Biochemist: The target is a polymerase nucleotidyl transferase domain-containing protein from Sphingomonadales, possibly just one domain of it.

Target sequence: MTRILEVFGFGSFFRGAKDAKDIDILLIHQSSDPASCRFAIECKAHFQHHLPNVDVVMLSKTEEAQKQFIAKSGALGLGTIASKDSRMQVSNMARLIIRRNEITTEVPSC

Starting nanobody, numbered sequentially: EVQLLESGGGLVQPGGSLRLSCAASGRTSSLYNMGWFRQAPGKGREFVATISKDDGSTYYGDSVKGRFTISRDNSKNTAYLQMNSLRAEDTAVYYCAANQVNFYGYSDSLYYLYWGQGTQVTVSS

Structure prediction before any mutation:
């Protein structure tokens, strides 16, 4: 069974703050069953391996519906991780997160 | 690591057709988005088309919608771009691009990790 993890960025790093040192990531897992939780925990560990100073919040879809963390934090959707090949997908997403920040912190003309 | 190899470029008359291919090799099992960008002389790279692995969804740039069709053969790890009703303004170097993760913003060339060498398409009257 293929599971999907939704990945969001929040906090000053994703708002383009030049001096932001912490990378704030939100992981939304599909359900609260043990397999879904283990998948999210595994992905959290992979993000911690590839990103410096990362803080990871994990919520199920149900918990997010109750807390409305995405709306309250202004979290930005970044993409998804599938349980098949999750290690490689997180590695690639971490590289793109860094590249996105380099793009968004550049001063645009006008 | 993934290598992308384009083929199928060439010279064609206006109104003609070409089919581009992009063969992926290496660690292809996790390829997610495969797509095409193009760059005309003196211009930046323009998004042409992309196709998603998981549901086969396709997306097209406005300038090619209705004329170009992207497809993929998962058994061969190959993406195809069928270009019909070609015009002089379609003249460009066409680049295959790919990702190994679903990352939003797939119409932005800066969000692709793997690139082919490019193949020239010339439409001349």
């Amino acid at each position: 069974m293929t599971r999907i993890l939704e990945v969001f960025g929040f906090g000053s790093f994703f708002r383009g703050a030049k001096d932001a040192k912490d990378i704030d990531i939100l992981l939304i897992h599909q359900s609260s069953d043990p397999a879904s939780c283990r998948f999210a925990i595994e992905c959290k560990a992979h993000f911690q391996h590839h990103l410096p100073n990362v803080d990871v919040v994990m919520l199920s879809k149900t918990e997010e519906a109750q807390k409305q963390f995405i709306a309250k934090s202004g979290a930005l959707g970044l993409g998804t991780i599938a349980s098949k090949d999750s290690r490689m997908q997180v590695s690639n997403m971490a590289r793109l997160i860094i590249r996105r920040n380099e793009i968004t912190t550049e001063v645009p003309s006008c | 690591e993934v290598q992308l190899l384009e083929s199928g470029g060439g010279l064609v008359q206006p109104g003609g057709s070409l089919r581009l291919s992009c063969a992926a090799s290496g660690r292809t099992s996790s390829l997610y988005n495969m797509g095409w960008f193009r760059q005309a002389p003196g211009k930046g790279r323009e998004f042409v088309a992309t196709i998603s692995k998981d549901d086969g969804s396709t997306y097209y740039g406005d300038s090619v919608k209705g004329r170009f069709t992207i497809s993929r053969d998962n058994s061969k790890n190959t993406a195809y771009l069928q270009m019909n009703s070609l015009r002089a303004e379609d003249t460009a170097v066409y680049y295959c691009a790919a990702n190994q993760v679903n990352f939003y913003g797939y119409s932005d060339s800066l969000y692709y990790l793997y690139w082919g060498q490019g193949t020239q398409v010339t439409v001349s009257s």

Structural biologist: All structures and binding effects here are predicted by computation, not measured in a laboratory.

Biochemist: The first step is Y104H. The binder's Tyr104, in CDR3, lies along the target's Gly77, Leu78 and Gly79 and forms a backbone hydrogen bond with Leu78. What happens?

Structural biologist: The variant comes out far behind in the prediction and cannot be placed reliably on the target. A smaller, more polar ring probably covers this glycine-rich strand less well.

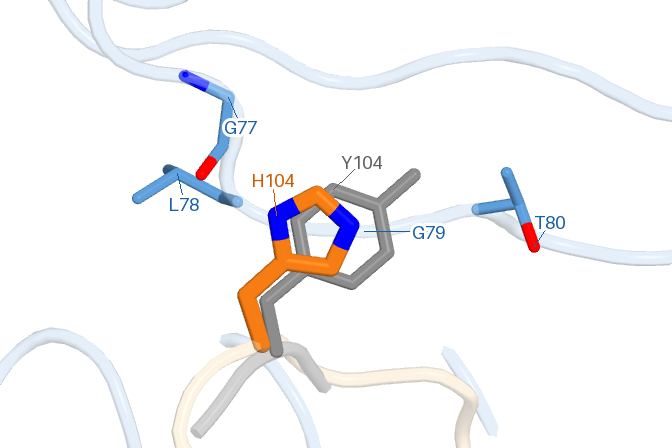
Y104H beside the target's Gly77 to Thr80, with the old side chain gray, the new one orange and target residues blue. These views use one predicted model apiece and draw its polar contacts as dashes; some don't hold up in repeat predictions, and the text doesn't count them.

Biochemist: What about N102F? The binder's Asn102 hydrogen-bonds to the target's Thr80 through both backbone and side chain.

Structural biologist: The modelled interaction gets much weaker, and no dependable binding arrangement emerges. Phenylalanine cannot make the side-chain hydrogen bond, which may help align the loop.

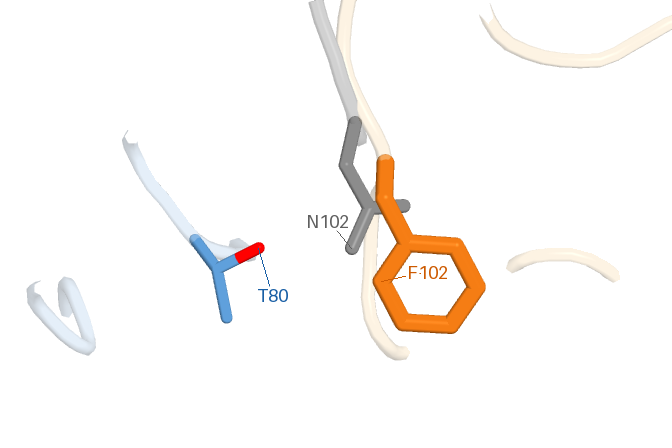
N102F next to the target's Thr80.

Biochemist: Y104F takes only the hydroxyl from the tyrosine lying along the target's Gly77 to Gly79. Does that matter?

Structural biologist: It underperforms in silico. Phe104 retains the same contacts, including the backbone bond to Leu78, so they don't explain the apparent value of the hydroxyl.

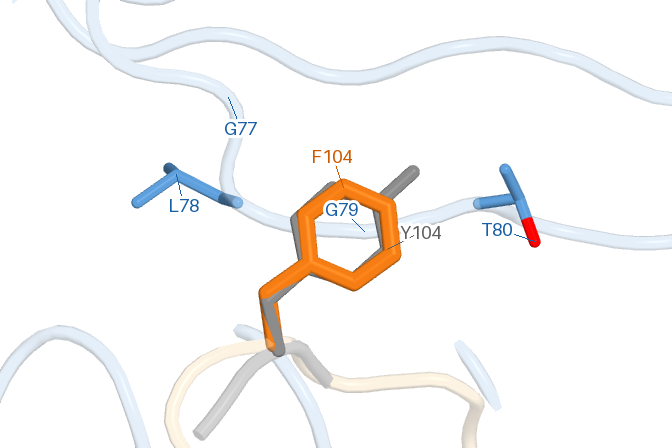
Y104F with target residues Gly77 to Thr80.

Biochemist: Next is F103S. The binder's Phe103 rests against the target's Leu78, Met93 and Leu96.

Structural biologist: That is predicted to be strongly deleterious, leaving the nanobody's position uncertain. Small, polar serine presumably cannot fill this hydrophobic patch between strand and helix.

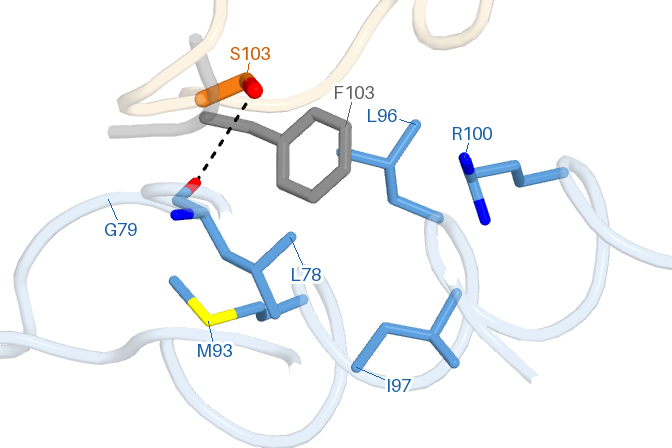
F103S among target residues including Leu78, Met93 and Leu96.

Biochemist: In CDR1, Ser30 only grazes the target's Asp85 and Met88. How does S30N fare?

Structural biologist: It comes out ahead in the prediction and becomes the best design so far. Asn30 sits against Asp85 and hydrogen-bonds to it, probably because the longer amide can reach that acidic loop residue. Elsewhere, the binder's Leu113 gains contact with Arg99, while Phe103 loses Met93.

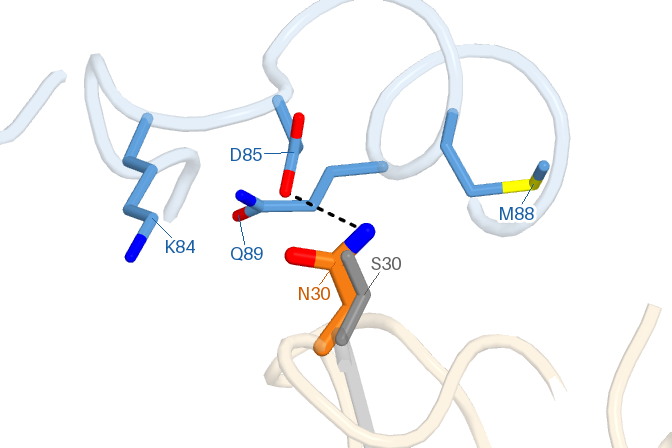
S30N near the target's Lys84, Asp85, Met88 and Gln89.

Biochemist: With Asn30 in place, Phe103 touches the target's Leu78, Leu96 and Arg100. What does F103V do?

Structural biologist: The variant is expected to be a weaker binder. Val103 only brushes Leu78, Gly79, Met93 and Leu96, and the binder's Tyr111 loses Arg100 and Ile103, though Gln100 gains a hydrogen bond to Asn92. Valine is hydrophobic but seems too short.

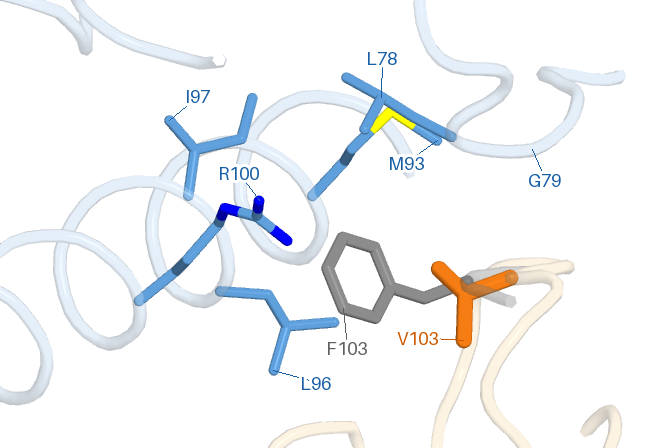
F103V with the target's Leu78, Met93, Leu96 and Arg100.

Biochemist: Then comes Y111N, in CDR3, where the tyrosine leans on the target's Arg100 and Ile103.

Structural biologist: It outperforms the best design so far in silico and takes its place. Asn111 makes only glancing contact with Leu96 and Arg100. The binder's Phe103 trades Arg100 for Met93, Tyr114 gains a hydrogen bond to Asn92, and Leu113 loses Arg99. Removing the bulky ring may let the loop settle better against the helix.

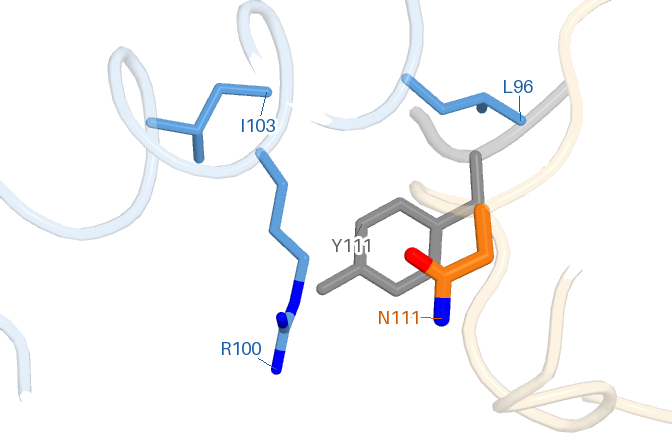
Y111N beside the target's Leu96, Arg100 and Ile103.

Biochemist: Now carrying S30N+Y111N, what about L110F? The binder's Leu110 touches the target's Ile103.

Structural biologist: It is predicted to be neutral, so leucine stays. Phe110 meets the same Ile103, suggesting that either hydrophobic side chain suffices.

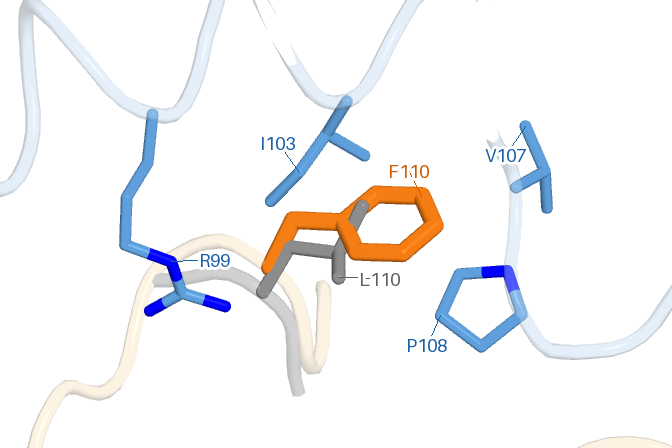
L110F near the target's Arg99, Ile103, Val107 and Pro108.

Biochemist: And F103L, with the phenylalanine again nestled against the target's Leu78, Met93 and Leu96?

Structural biologist: The modelled interaction gets weaker. Leu103 holds only Met93, and the binder's Asn30 loses its hydrogen bond to Asp85. New contacts elsewhere, including a salt bridge from the binder's Glu1 to Arg95, don't compensate. Spanning the patch seems to take the ring's breadth.

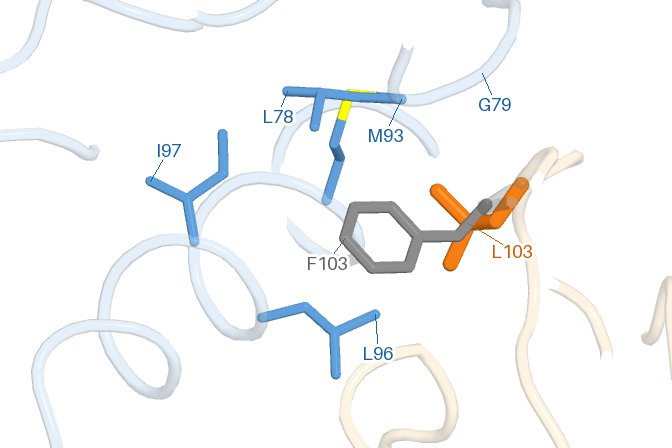
F103L among the target's Leu78, Met93 and Leu96.

Biochemist: L113V shortens a CDR3 side chain that lies against Asn92, Arg95 and Leu96 on the target's helix. What follows?

Structural biologist: It comes out behind in the prediction. Val113 keeps Asn92 and Leu96 but loses Arg95, and the binder's Arg27 loses Met88. Polar contacts appear, including a salt bridge from the binder's Asp108 to Arg100, yet leucine's reach apparently counts for more.

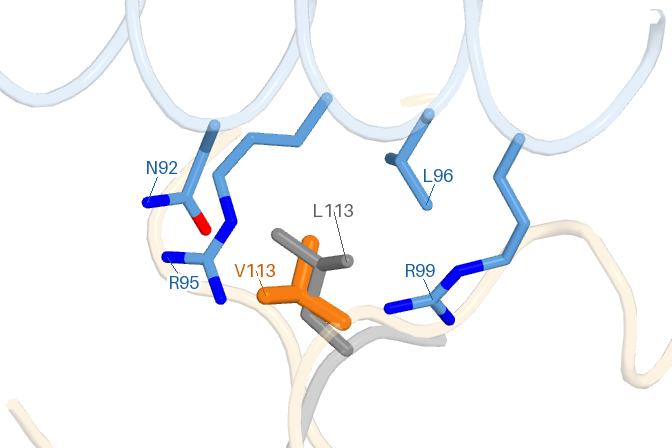
L113V against the target's Asn92, Arg95, Leu96 and Arg99.

Biochemist: The binder's Val101 is tucked against the target's Gln89, Asn92 and Met93. How does V101Q do?

Structural biologist: The modelled interaction is about unchanged, and valine stays. Gln101 still touches Gln89 and hydrogen-bonds to Asn92 and the backbones of Thr80 and Gln89. However, the binder's Asn102 loses its side-chain bond to Thr80 and Phe103 loses Leu78, so gains and losses may cancel.

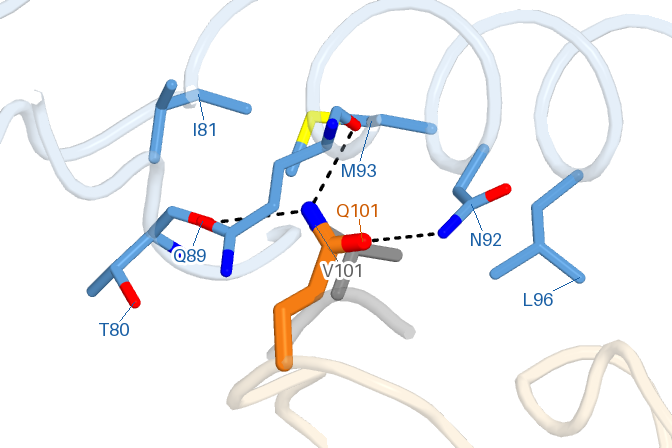
V101Q with the target's Thr80, Gln89, Asn92 and Met93.

Biochemist: And V101L, replacing that same valine against Gln89, Asn92 and Met93?

Structural biologist: This is expected to be a much weaker binder, with no trustworthy placement. Since glutamine is tolerated, size alone is an unlikely cause. Leucine's branched tip may fit poorly while offering no hydrogen bonds in return.

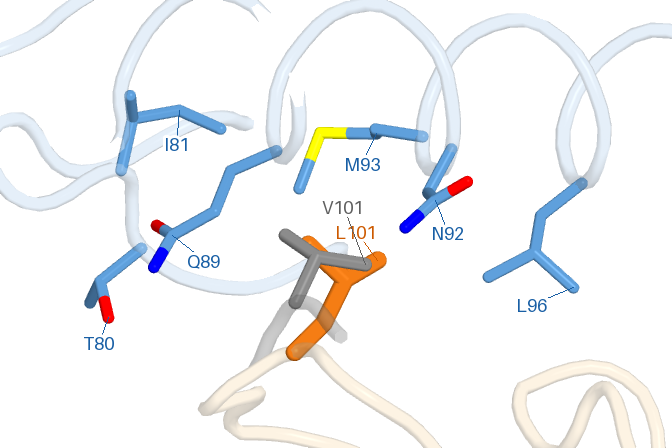
V101L with the target's Thr80, Gln89, Asn92 and Met93.

Biochemist: What about Y114D? The binder's Tyr114, at the end of CDR3, hydrogen-bonds to the target's Asn92.

Structural biologist: It underperforms badly in silico, and the complex has no convincing arrangement. A negative charge here might disturb the loop, but the contacts don't establish a cause.

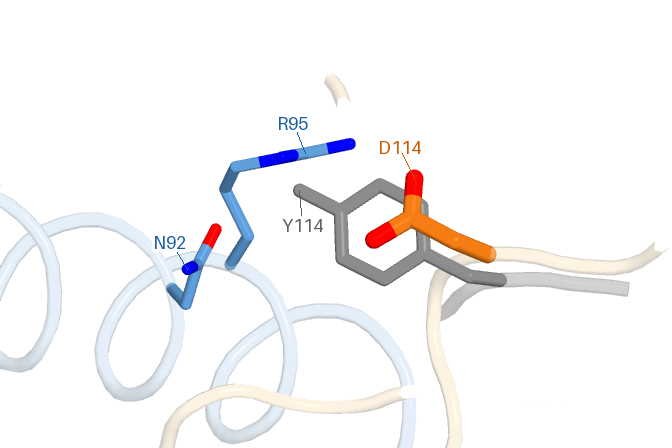
Y114D near the target's Asn92 and Arg95.

Biochemist: F103Q puts an amide where the ring meets the target's Leu78, Met93 and Leu96. What is the result?

Structural biologist: It is predicted to be deleterious. Gln103 touches Leu96 and hydrogen-bonds to the backbone of Leu78, which seems a poor exchange for broad hydrophobic coverage.

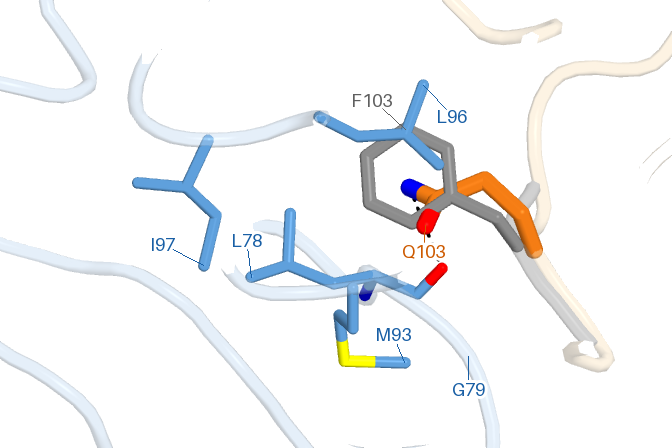
F103Q among the target's Leu78, Met93 and Leu96.

Biochemist: Back in CDR1, Tyr32 makes only faint contact with the target's Ala82 and Gln89. What about Y32F?

Structural biologist: It falls far behind in the prediction, without a reliable position on the target. Such light contacts don't explain that. The hydroxyl might help organize the binder's own loops.

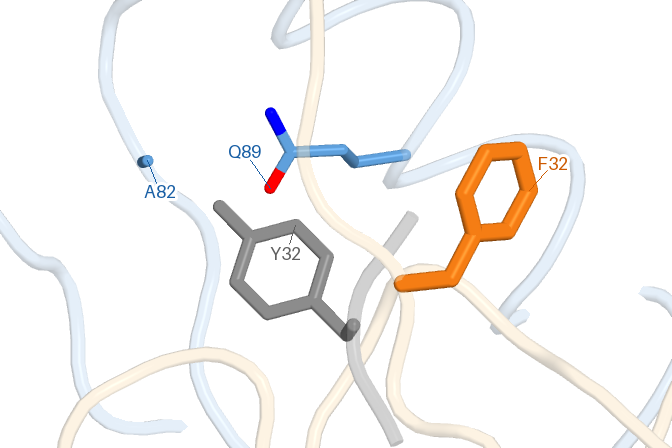
Y32F, overlaid on the earlier design's pose, near the target's Ala82 and Gln89.

Biochemist: N102F returns, now on top of S30N+Y111N. Asn102 still has its backbone and side-chain bonds to the target's Thr80.

Structural biologist: The modelled interaction gets weaker, though less drastically than before. Phe102 keeps the backbone bond and rests against Thr80, while the binder's Asn30 shifts its packing from Asp85 to Met88. Both results suggest that Thr80 favors a polar partner.

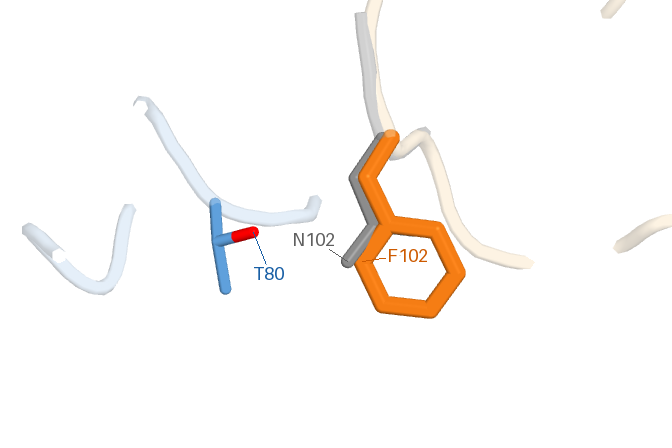
N102F beside the target's Thr80.

Biochemist: Y114N is another substitution of the tyrosine that hydrogen-bonds to the target's Asn92. How does it compare?

Structural biologist: It comes out level in the prediction, so tyrosine stays. Asn114 has no lasting contact with the target, making that bond look dispensable. Aspartate's charge is therefore a likelier explanation for Y114D than the missing ring or bond.

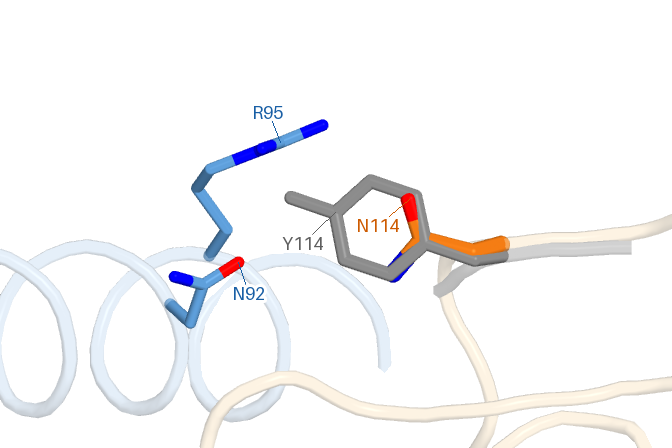
Y114N near the target's Asn92 and Arg95.

Biochemist: What does Y104V do to the tyrosine's contacts with the target's Gly77, Leu78 and Gly79?

Structural biologist: The variant is expected to be a far weaker binder. Val104 keeps the backbone bond and side-chain contact with Leu78 but loses both glycines. Glycines leave the strand's backbone exposed, which probably suits a broad, flat ring.

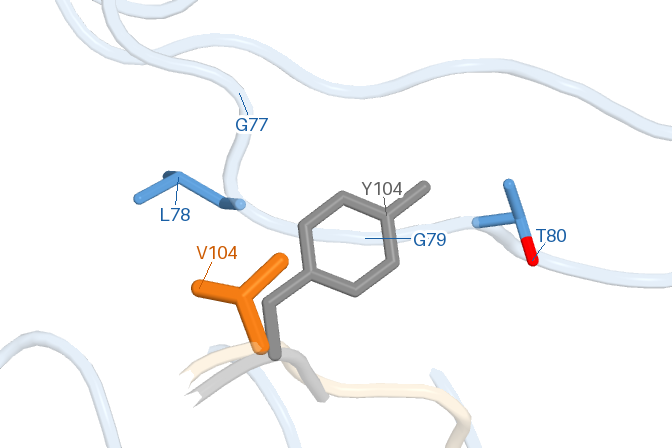
Y104V with target residues Gly77 to Thr80.

Biochemist: And Y112E? The binder's Tyr112 has a hydrogen bond with the target's Arg99 that involves backbone.

Structural biologist: It is predicted to be severely deleterious, and no credible complex emerges. The bond alone doesn't explain this. The ring may support the shape of CDR3 in a way that charged glutamate cannot.

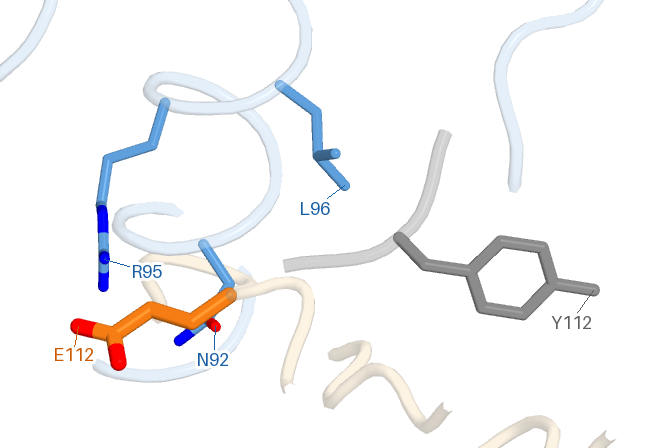
Y112E, overlaid on the earlier design's pose, near the target's Asn92, Arg95 and Leu96.

Biochemist: Which design is best overall?

Structural biologist: The one carrying S30N+Y111N. It comes out far ahead of the starting nanobody in the prediction, although confidence in its interface is only moderate.

Final sequence: EVQLLESGGGLVQPGGSLRLSCAASGRTSNLYNMGWFRQAPGKGREFVATISKDDGSTYYGDSVKGRFTISRDNSKNTAYLQMNSLRAEDTAVYYCAANQVNFYGYSDSLNYLYWGQGTQVTVSS

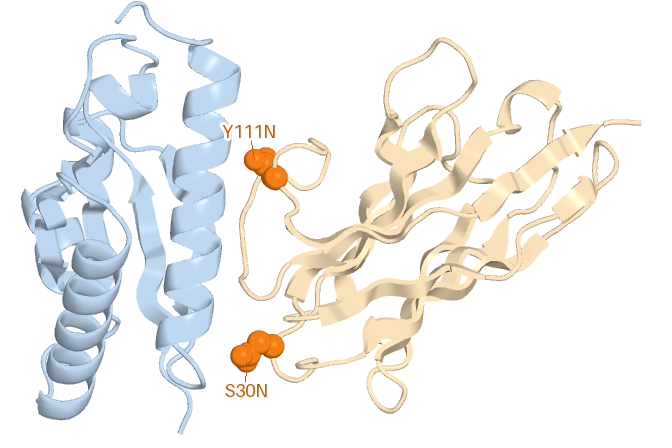
The final complex, with the target pale blue, the binder pale orange and the side chains changed by S30N+Y111N as orange spheres.

Biochemist: So what does this target want from a binder?

Structural biologist: The predictions favor a CDR3 that pairs with the target's strand while covering the neighboring helix. On the binder, that means polar Asn102 facing Thr80, aromatic Phe103 spanning Leu78, Met93 and Leu96, and Tyr104, hydroxyl included, over Gly77 to Gly79. Along the helix, they favor leucine's reach at 113, valine or glutamine at 101, and leucine or phenylalanine at 110. Asparagine suits binder position 30, where it reaches the target's Asp85, and is preferred to tyrosine at 111.

They argue against shrinking the side chains at binder positions 103, 104 or 113, and against leucine at 101, phenylalanine at 32 or 102, glutamate at 112 and aspartate at 114. Tyr32 and Tyr112 appear worth keeping despite their modest contacts, and new hydrogen bonds or salt bridges do not appear to make up for lost hydrophobic fit.